Designing a minibinder against a bacterial DUF3303 domain-containing protein

Target sequence: MLRRRVVSRCRFPALMLPRSGSDVSFTKENNMKFLVAYSSAPNVREEGYKAFAQMSDADDAADHPGVTLIGRWHNLGQGSGLAICESDDAAAVHAWAFNWNKILDVEIAPVLDDDECRTLVKGKLGL

Starting binder: GAPPFADLFVLMLEESDRRTEAFIRAEGLDEGDEEDRRRVAAKASEIFDEILARDLPEWRAALQ

The predicted pose of the binder on its target:
């Protein structure tokens, strides 16, 4: 009589289970911040500003799904400006820039806010 | 849902170019001439304002 040996005792230390009993917490470490700097060609600049002046909040949101706009500032005299945004998906930030790339040159860089910067520097310097 | 506004903006630029080219042809304008360039620029600005006010709302409705 062969007893079925249950190897389950060795397989099933569920030590890789999610932490039980804790709430899901949101952390900023999963979202990255980006600088998005743009400039327009002079030949489409006026049209671009007329169109932007007519954009609704819904129009704007439809341009950057998956990206939270923290703030956007315009340097009207040069047809340029910048935004600070948050996303957990760098491709979403690039998709936003690509939507406008026919009329805007766009630069994207990851950045840190003051608290993130302070935390990193303190950790690195043992402060 | 709604298309990115950047896509609509490209359509507005294309339509503006088309109407501006038609204006140049209809008026026999020479873009080598400084005064004719000023007329073209003024008309292009007017055309784009019309596209924003009239054509864009119709395009949005058609894309719903």
């Amino acid at each position: 009589m062969l007893r079925r040996r249950v190897v389950s005792r060795c397989r099933f230390p569920a030590l890789m289970l999610p932490r039980s009993g804790s709430d899901v917490s949101f952390t900023k470490e999963n979202n990255m911040k980006f600088l998005v700097a743009y400039s327009s060609a002079p030949n489409v600049r006026e049209e671009g500003y007329k169109a932007f002046a007519q954009m609704s909040d819904a129009d704007d949101a439809a341009d950057h799904p998956g990206v939270t706009l923290i703030g956007r500032w315009h340097n009207l005299g040069q047809g340029s400006g910048l935004a600070i945004c948050e996303s957990d998906d760098a491709a979403a930030v690039h998709a936003w820039a690509f939507n406008w790339n026919k009329i805007l040159d766009v630069e994207i860089a990851p950045v840190l806010d003051d608290d993130e910067c302070r935390t990193l520097v303190k950790g690195k310097l043992g402060l | 849902g709604a298309p990115p506004f950047a896509d609509l903006f490209v359509l507005m630029l294309e339509e503006s170019d088309r109407r501006t080219e038609a204006f140049i042809r209809a008026e026999g304008l020479d873009e080598g001439d400084e005064e004719d360039r000023r007329r073209v620029a003024a008309k292009a600005s007017e055309i784009f304002d019309e596209i924003l006010a009239r054509d864009l709302p119709e395009w949005r409705a058609a894309l719903q």

The structures and outcomes that follow are computer predictions, and none comes from a binding experiment.

1. S45W changes a serine in the binder's second helix that hydrogen-bonds to the target's Lys50. Compared with the starting design, which serves as the template, the change is expected to hurt badly. The variant has no reliable bound arrangement. Tryptophan removes the hydroxyl and probably crowds a site suited to a small polar group.

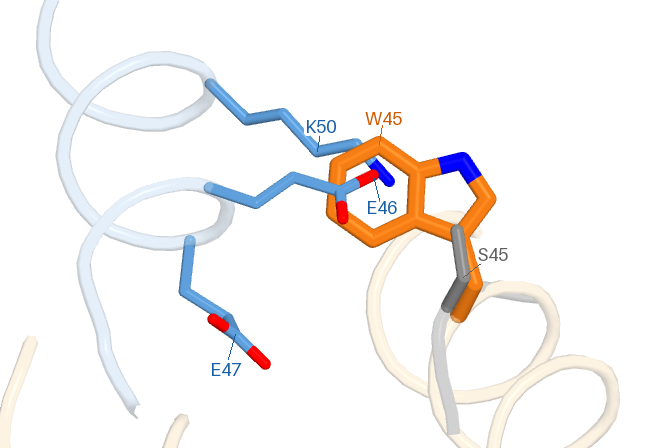
S45W, laid onto the template's pose, with the old side chain gray, the new one orange and the target's Glu46, Glu47 and Lys50 blue. The close-ups each come from a single predicted structure, whose polar contacts are dashed; some don't hold up in repeat predictions, and the text doesn't count them.

2. F48L replaces a ring in the same helix that rests against the target's Glu47 and Lys50. A large loss is predicted, and the binder's placement becomes uncertain. Leucine is also hydrophobic, but may lack the flat surface needed to cover the aliphatic stems of these charged residues.

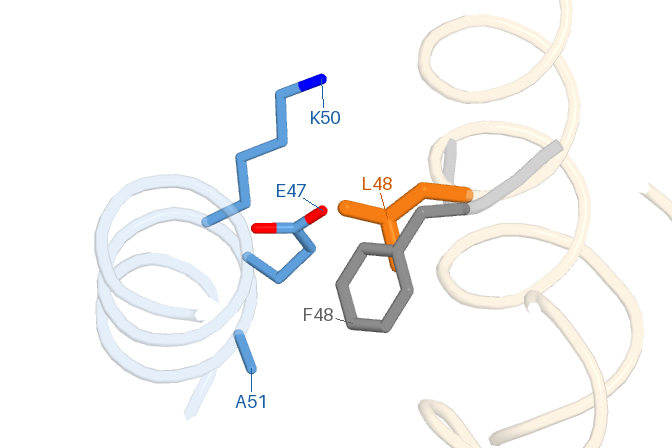
F48L beside the target's Glu47, Lys50 and Ala51.

3. A2M lengthens a residue in the binder's N-terminal loop that only grazes the target's Ala62. The change is expected to make little difference, and the template stays. Methionine finds no lasting partner, which suggests that this position lies outside the working interface.

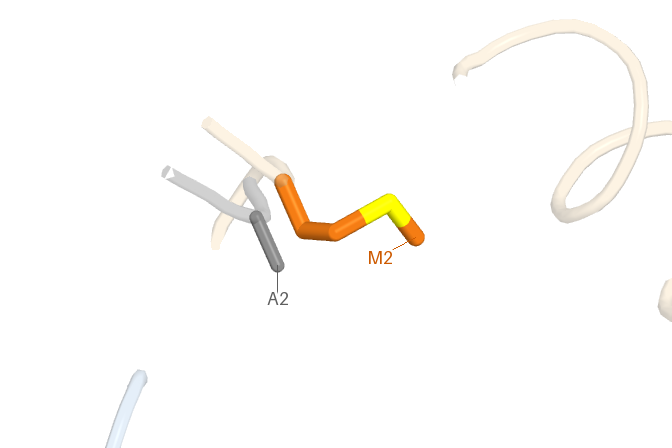
A2M, with no target residue near enough to draw.

4. F5H alters a residue in the binder's first helix that lies against the target's Ala51, Met55, Asp59 and Trp100 and makes a backbone hydrogen bond to Asp63. This is expected to hurt severely. No dependable pose emerges, probably because the smaller, more polar ring of histidine is a poor match for a largely hydrophobic patch.

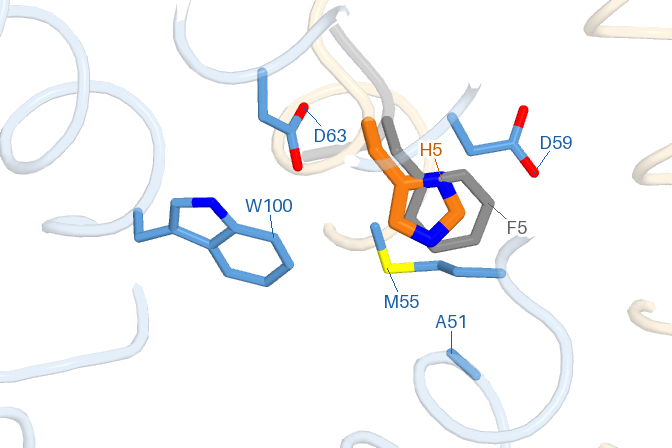
F5H among the target's Ala51, Met55, Asp59, Asp63 and Trp100.

5. F48K puts a flexible, positive side chain where the binder's ring meets the target's Glu47 and Lys50. The prediction is again much worse, with no settled position on the target. Lysine could in principle pair with Glu47, but it gives up the ring's surface and might be repelled by Lys50.

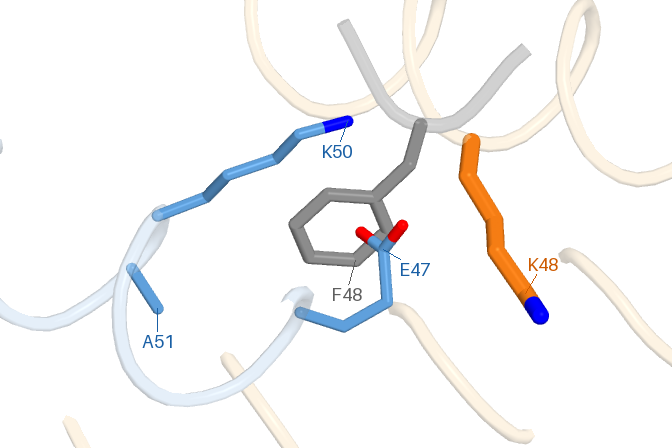
F48K with the target's Glu47, Lys50 and Ala51.

6. P4L changes the loop proline just before the binder's first helix, which contacts the target's Asp63 and Asn99. It is expected to help, and the variant becomes the template. Leu4 rests on the target's Ala62 instead. Meanwhile the binder's Phe5 and Ala6 lose their backbone hydrogen bonds to Asp63, and Phe5 leaves Trp100. The new hydrophobic contact may compensate, but the contacts do not clearly explain the gain.

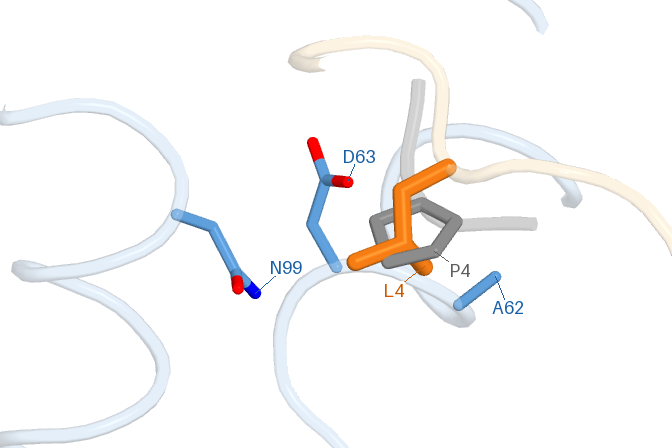
P4L near the target's Ala62, Asp63 and Asn99.

7. F48W enlarges the binder's ring over the target's Glu47 and Lys50. The change is expected to hurt, though less than leucine or lysine did in the earlier template. Trp48 keeps both contacts and adds a hydrogen bond to the Glu47 backbone. However, the binder's Ser45 loses its bond to Lys50, Leu13 leaves Glu47, and Val10 leaves the target's Ile103. An aromatic ring seems to preserve the pose, while the extra bulk may displace its neighbors.

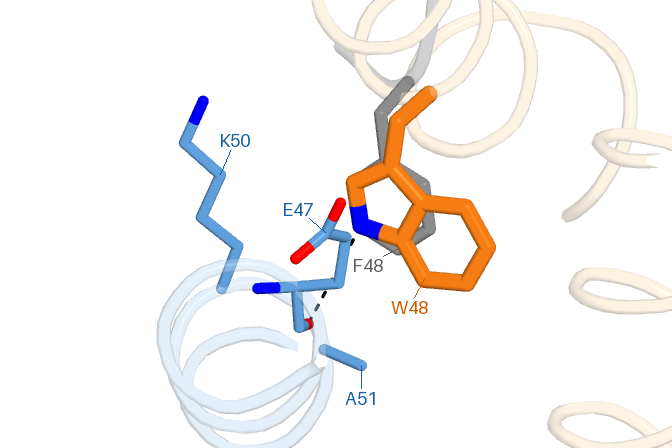
F48W against the target's Glu47, Lys50 and Ala51.

8. L13E and L52F are made together. The binder's Leu13 touches the target's Val44 and Glu47, and its Leu52 touches Lys50 and Gln54. The pair is expected to hurt. Glu13 still reaches Val44 but brings a negative charge close to Glu47, while Phe52 contacts Ala51 and Gln54 and no longer Lys50. Charge repulsion and a poorly fitting ring are both plausible causes, and this variant cannot separate them.

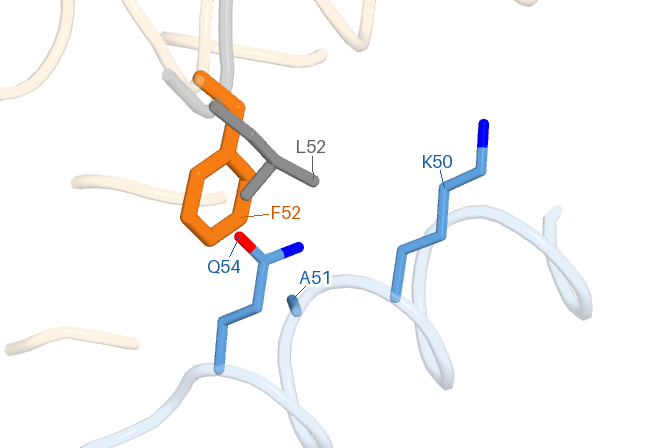
L52F, one of the paired changes, beside the target's Lys50, Ala51 and Gln54.

9. L52Q places an amide where the binder's leucine lies on the target's Lys50 and Gln54. The variant is predicted to fall short of the template. Gln52 keeps the contact with Gln54 and hydrogen-bonds to the Lys50 backbone, while the binder's Val10 loses Ile103. The new bond apparently does not repay the loss of leucine's close hydrophobic fit.

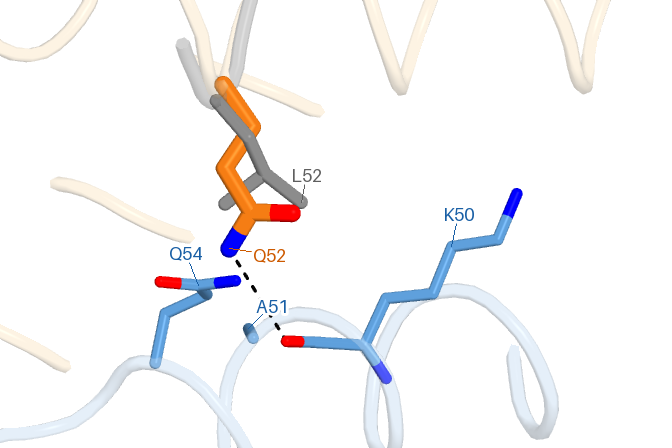
L52Q with the target's Lys50, Ala51 and Gln54.

10. L13F and S45K change the binder's leucine on the target's Val44 and Glu47 and its serine bonded to Lys50. Together they are expected to hurt. Phe13 keeps the leucine's partners, and Lys45 trades the bond to Lys50 for a salt bridge with the target's Glu46. An exposed salt bridge may be worth less than the bond it replaces, although the larger ring could equally be responsible.

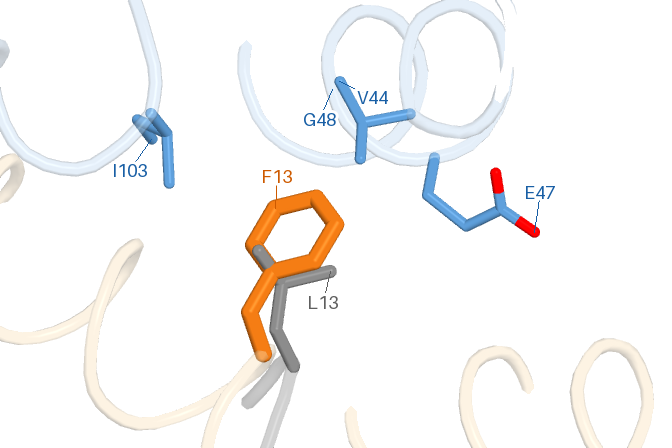
L13F, one of the paired changes, near the target's Val44, Glu47, Gly48 and Ile103.

11. F9Y adds a hydroxyl to a ring in the binder's first helix that sits against the target's Glu47, Gly48, Ala51 and Ile103. The predicted effect is unfavorable. Tyr9 hydrogen-bonds to the Gly48 backbone and reaches the target's Arg11, but both it and the binder's Leu13 lose touch with Glu47. Accommodating the hydroxyl probably shifts the ring from its better seat.

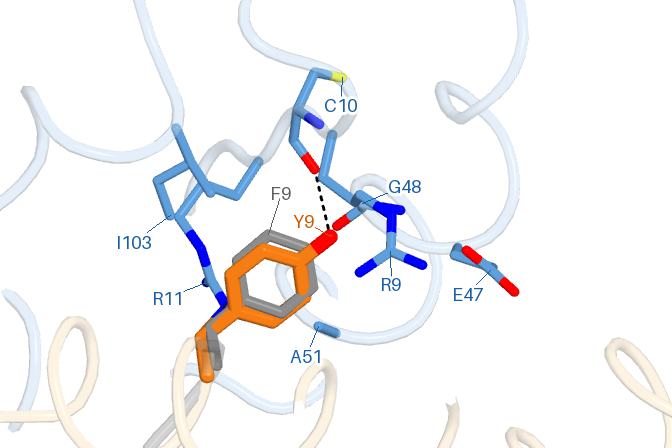
F9Y with the target's Arg9, Cys10, Arg11, Glu47, Gly48, Ala51 and Ile103.

12. A6T and F48N alter the binder's alanine against the target's Asn99 and Trp100 and its ring on Glu47 and Lys50. The combination is expected to hurt greatly, and the binder can no longer be placed with confidence. Losing the ring could suffice, given the results with leucine and lysine, so the effect of threonine remains unknown.

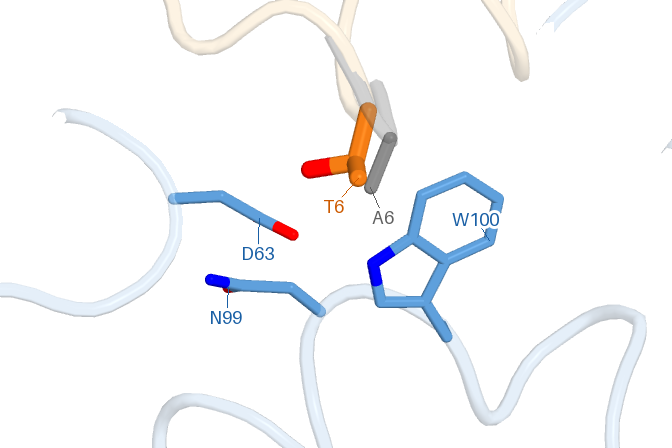
A6T, one of the paired changes, beside the target's Asp63, Asn99 and Trp100.

13. E34P replaces a glutamate early in the binder's second helix that has no persistent contact with the target. It is expected to help greatly, and this variant is the new template. Pro34 also stays clear of the target. Elsewhere, the binder's Phe5 and Ala6 regain their backbone bonds to Asp63 and Phe5 returns to Trp100, while Leu4 largely leaves Ala62, Phe5 leaves Asp59 and Val10 leaves Ile103. The effect must be indirect. Proline often suits the first turn of a helix and may steady the fold that presents the interface.

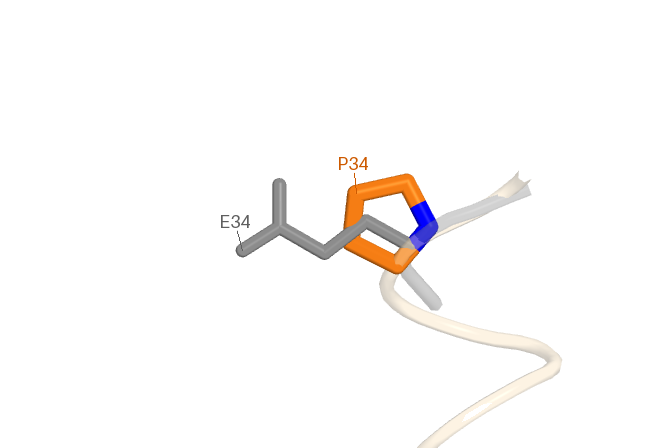
E34P, too far from the target for any of its residues to be drawn.

14. L4P and E58A restore the binder's loop proline and shorten a side chain in its second helix. By now Leu4 only brushes the target's Ala62, Asp63 and Asn99, and Glu58 has no regular partner on the target. The pair is expected to help, and both changes enter the template. Pro4 settles against Asn99, Ala58 stays off the target, and the binder's Trp59 loses contact with the target's Met55. Proline may stiffen the loop and alanine may favor the helix, but neither can be credited alone. Leucine's earlier advantage may have depended on the template.

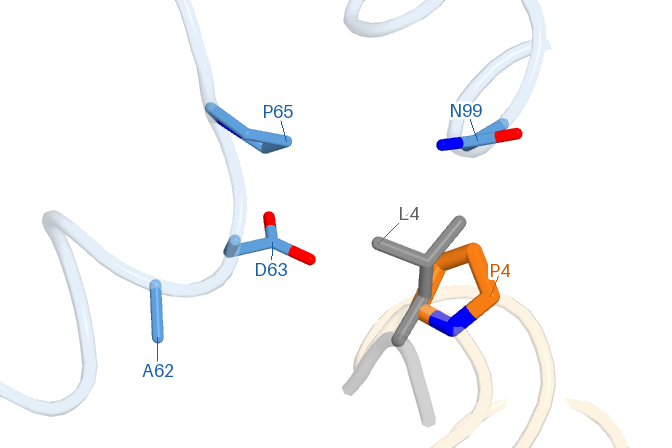
L4P, one of the paired changes, near the target's Ala62, Asp63, Pro65 and Asn99.

15. L52F is made alone, replacing a binder leucine that now rests on the target's Lys50 and Ala51. It is expected to hurt substantially. Phe52 contacts Ala51 and Gln54, while the binder's Leu56 loses Gln54 and Met55 and its Leu13 loses Val44. The ring seems too bulky to let the neighboring leucines stay seated, and may have contributed to the loss in variant 8.

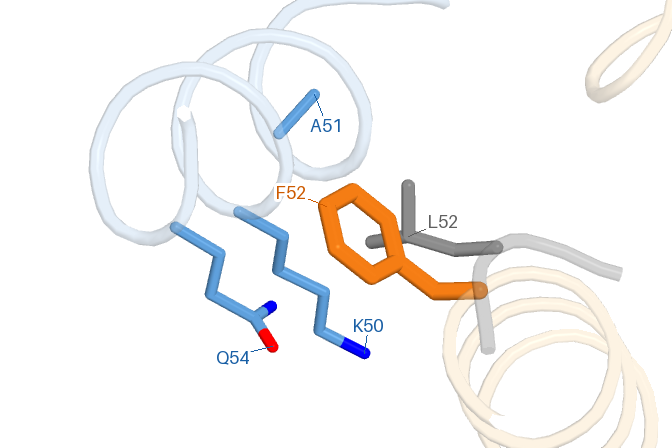
L52F against the target's Lys50, Ala51 and Gln54.

16. F5I and D7M both fall in the binder's first helix. Phe5 lies on the target's Ala51, Met55 and Trp100 with a backbone bond to Asp63, whereas Asp7 scarcely reaches Asn99. The prediction is worse than for the template. Ile5 touches Met55 and Asp63 but loses Ala51, Trp100 and the hydrogen bond, and Met7 makes no lasting contact. The missing ring is the likelier cause, as the histidine variant also suggests, though the changes are not tested separately.

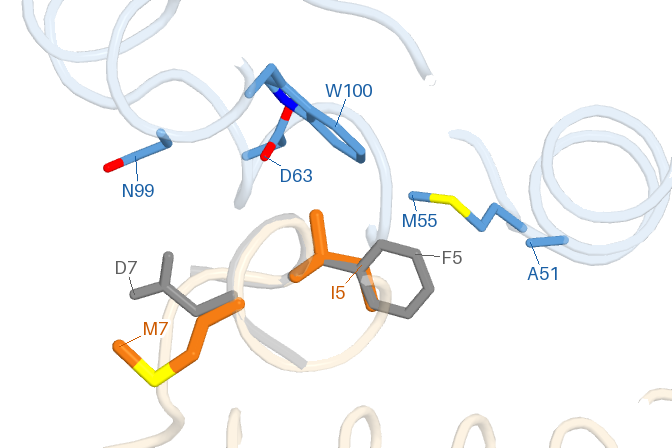
F5I and D7M with the target's Ala51, Met55, Asp63, Asn99 and Trp100.

The best design overall is variant 14, which is predicted to be far better than the start and has a confidently modelled interface. Because position 4 returns to proline, it differs from the start only by E34P and E58A, neither in steady contact with the target.

Final binder: GAPPFADLFVLMLEESDRRTEAFIRAEGLDEGDPEDRRRVAAKASEIFDEILARDLPAWRAALQ

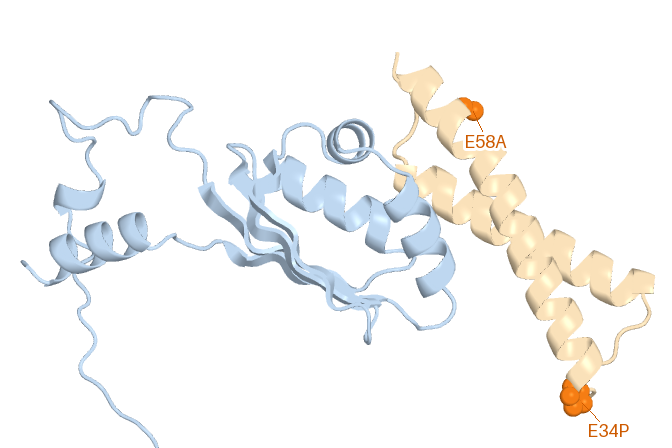
The final complex, with the target pale blue, the binder pale orange and the side chains that differ from the start as orange spheres.

For this target, the predictions favor phenylalanine at three binder positions: Phe5 on the target's Ala51, Met55 and Trp100, Phe9 across Glu47, Gly48, Ala51, Trp100 and Ile103, and Phe48 over Glu47 and Lys50. They also favor leucine at binder position 52, and retain Leu13 against the target's Val44 and Glu47. The binder's small Ser45 hydrogen-bonds to the target's Lys50, while its Asp49 and Arg60 form salt bridges with Lys50 and Asp59, respectively. Pro4, Ala6, Val10, Leu56, Trp59 and Leu63 complete the binder's contact surface. Away from that surface, proline at position 34 is strongly favored.

The predictions argue against replacing the three rings, against bulky aromatics at positions 45 and 52, and, less certainly, against a negative charge at position 13 beside the target's Glu47. Above all, they discourage giving up a snug hydrophobic fit for an extra hydrogen bond, as Tyr9, Trp48 and Gln52 each appear to do.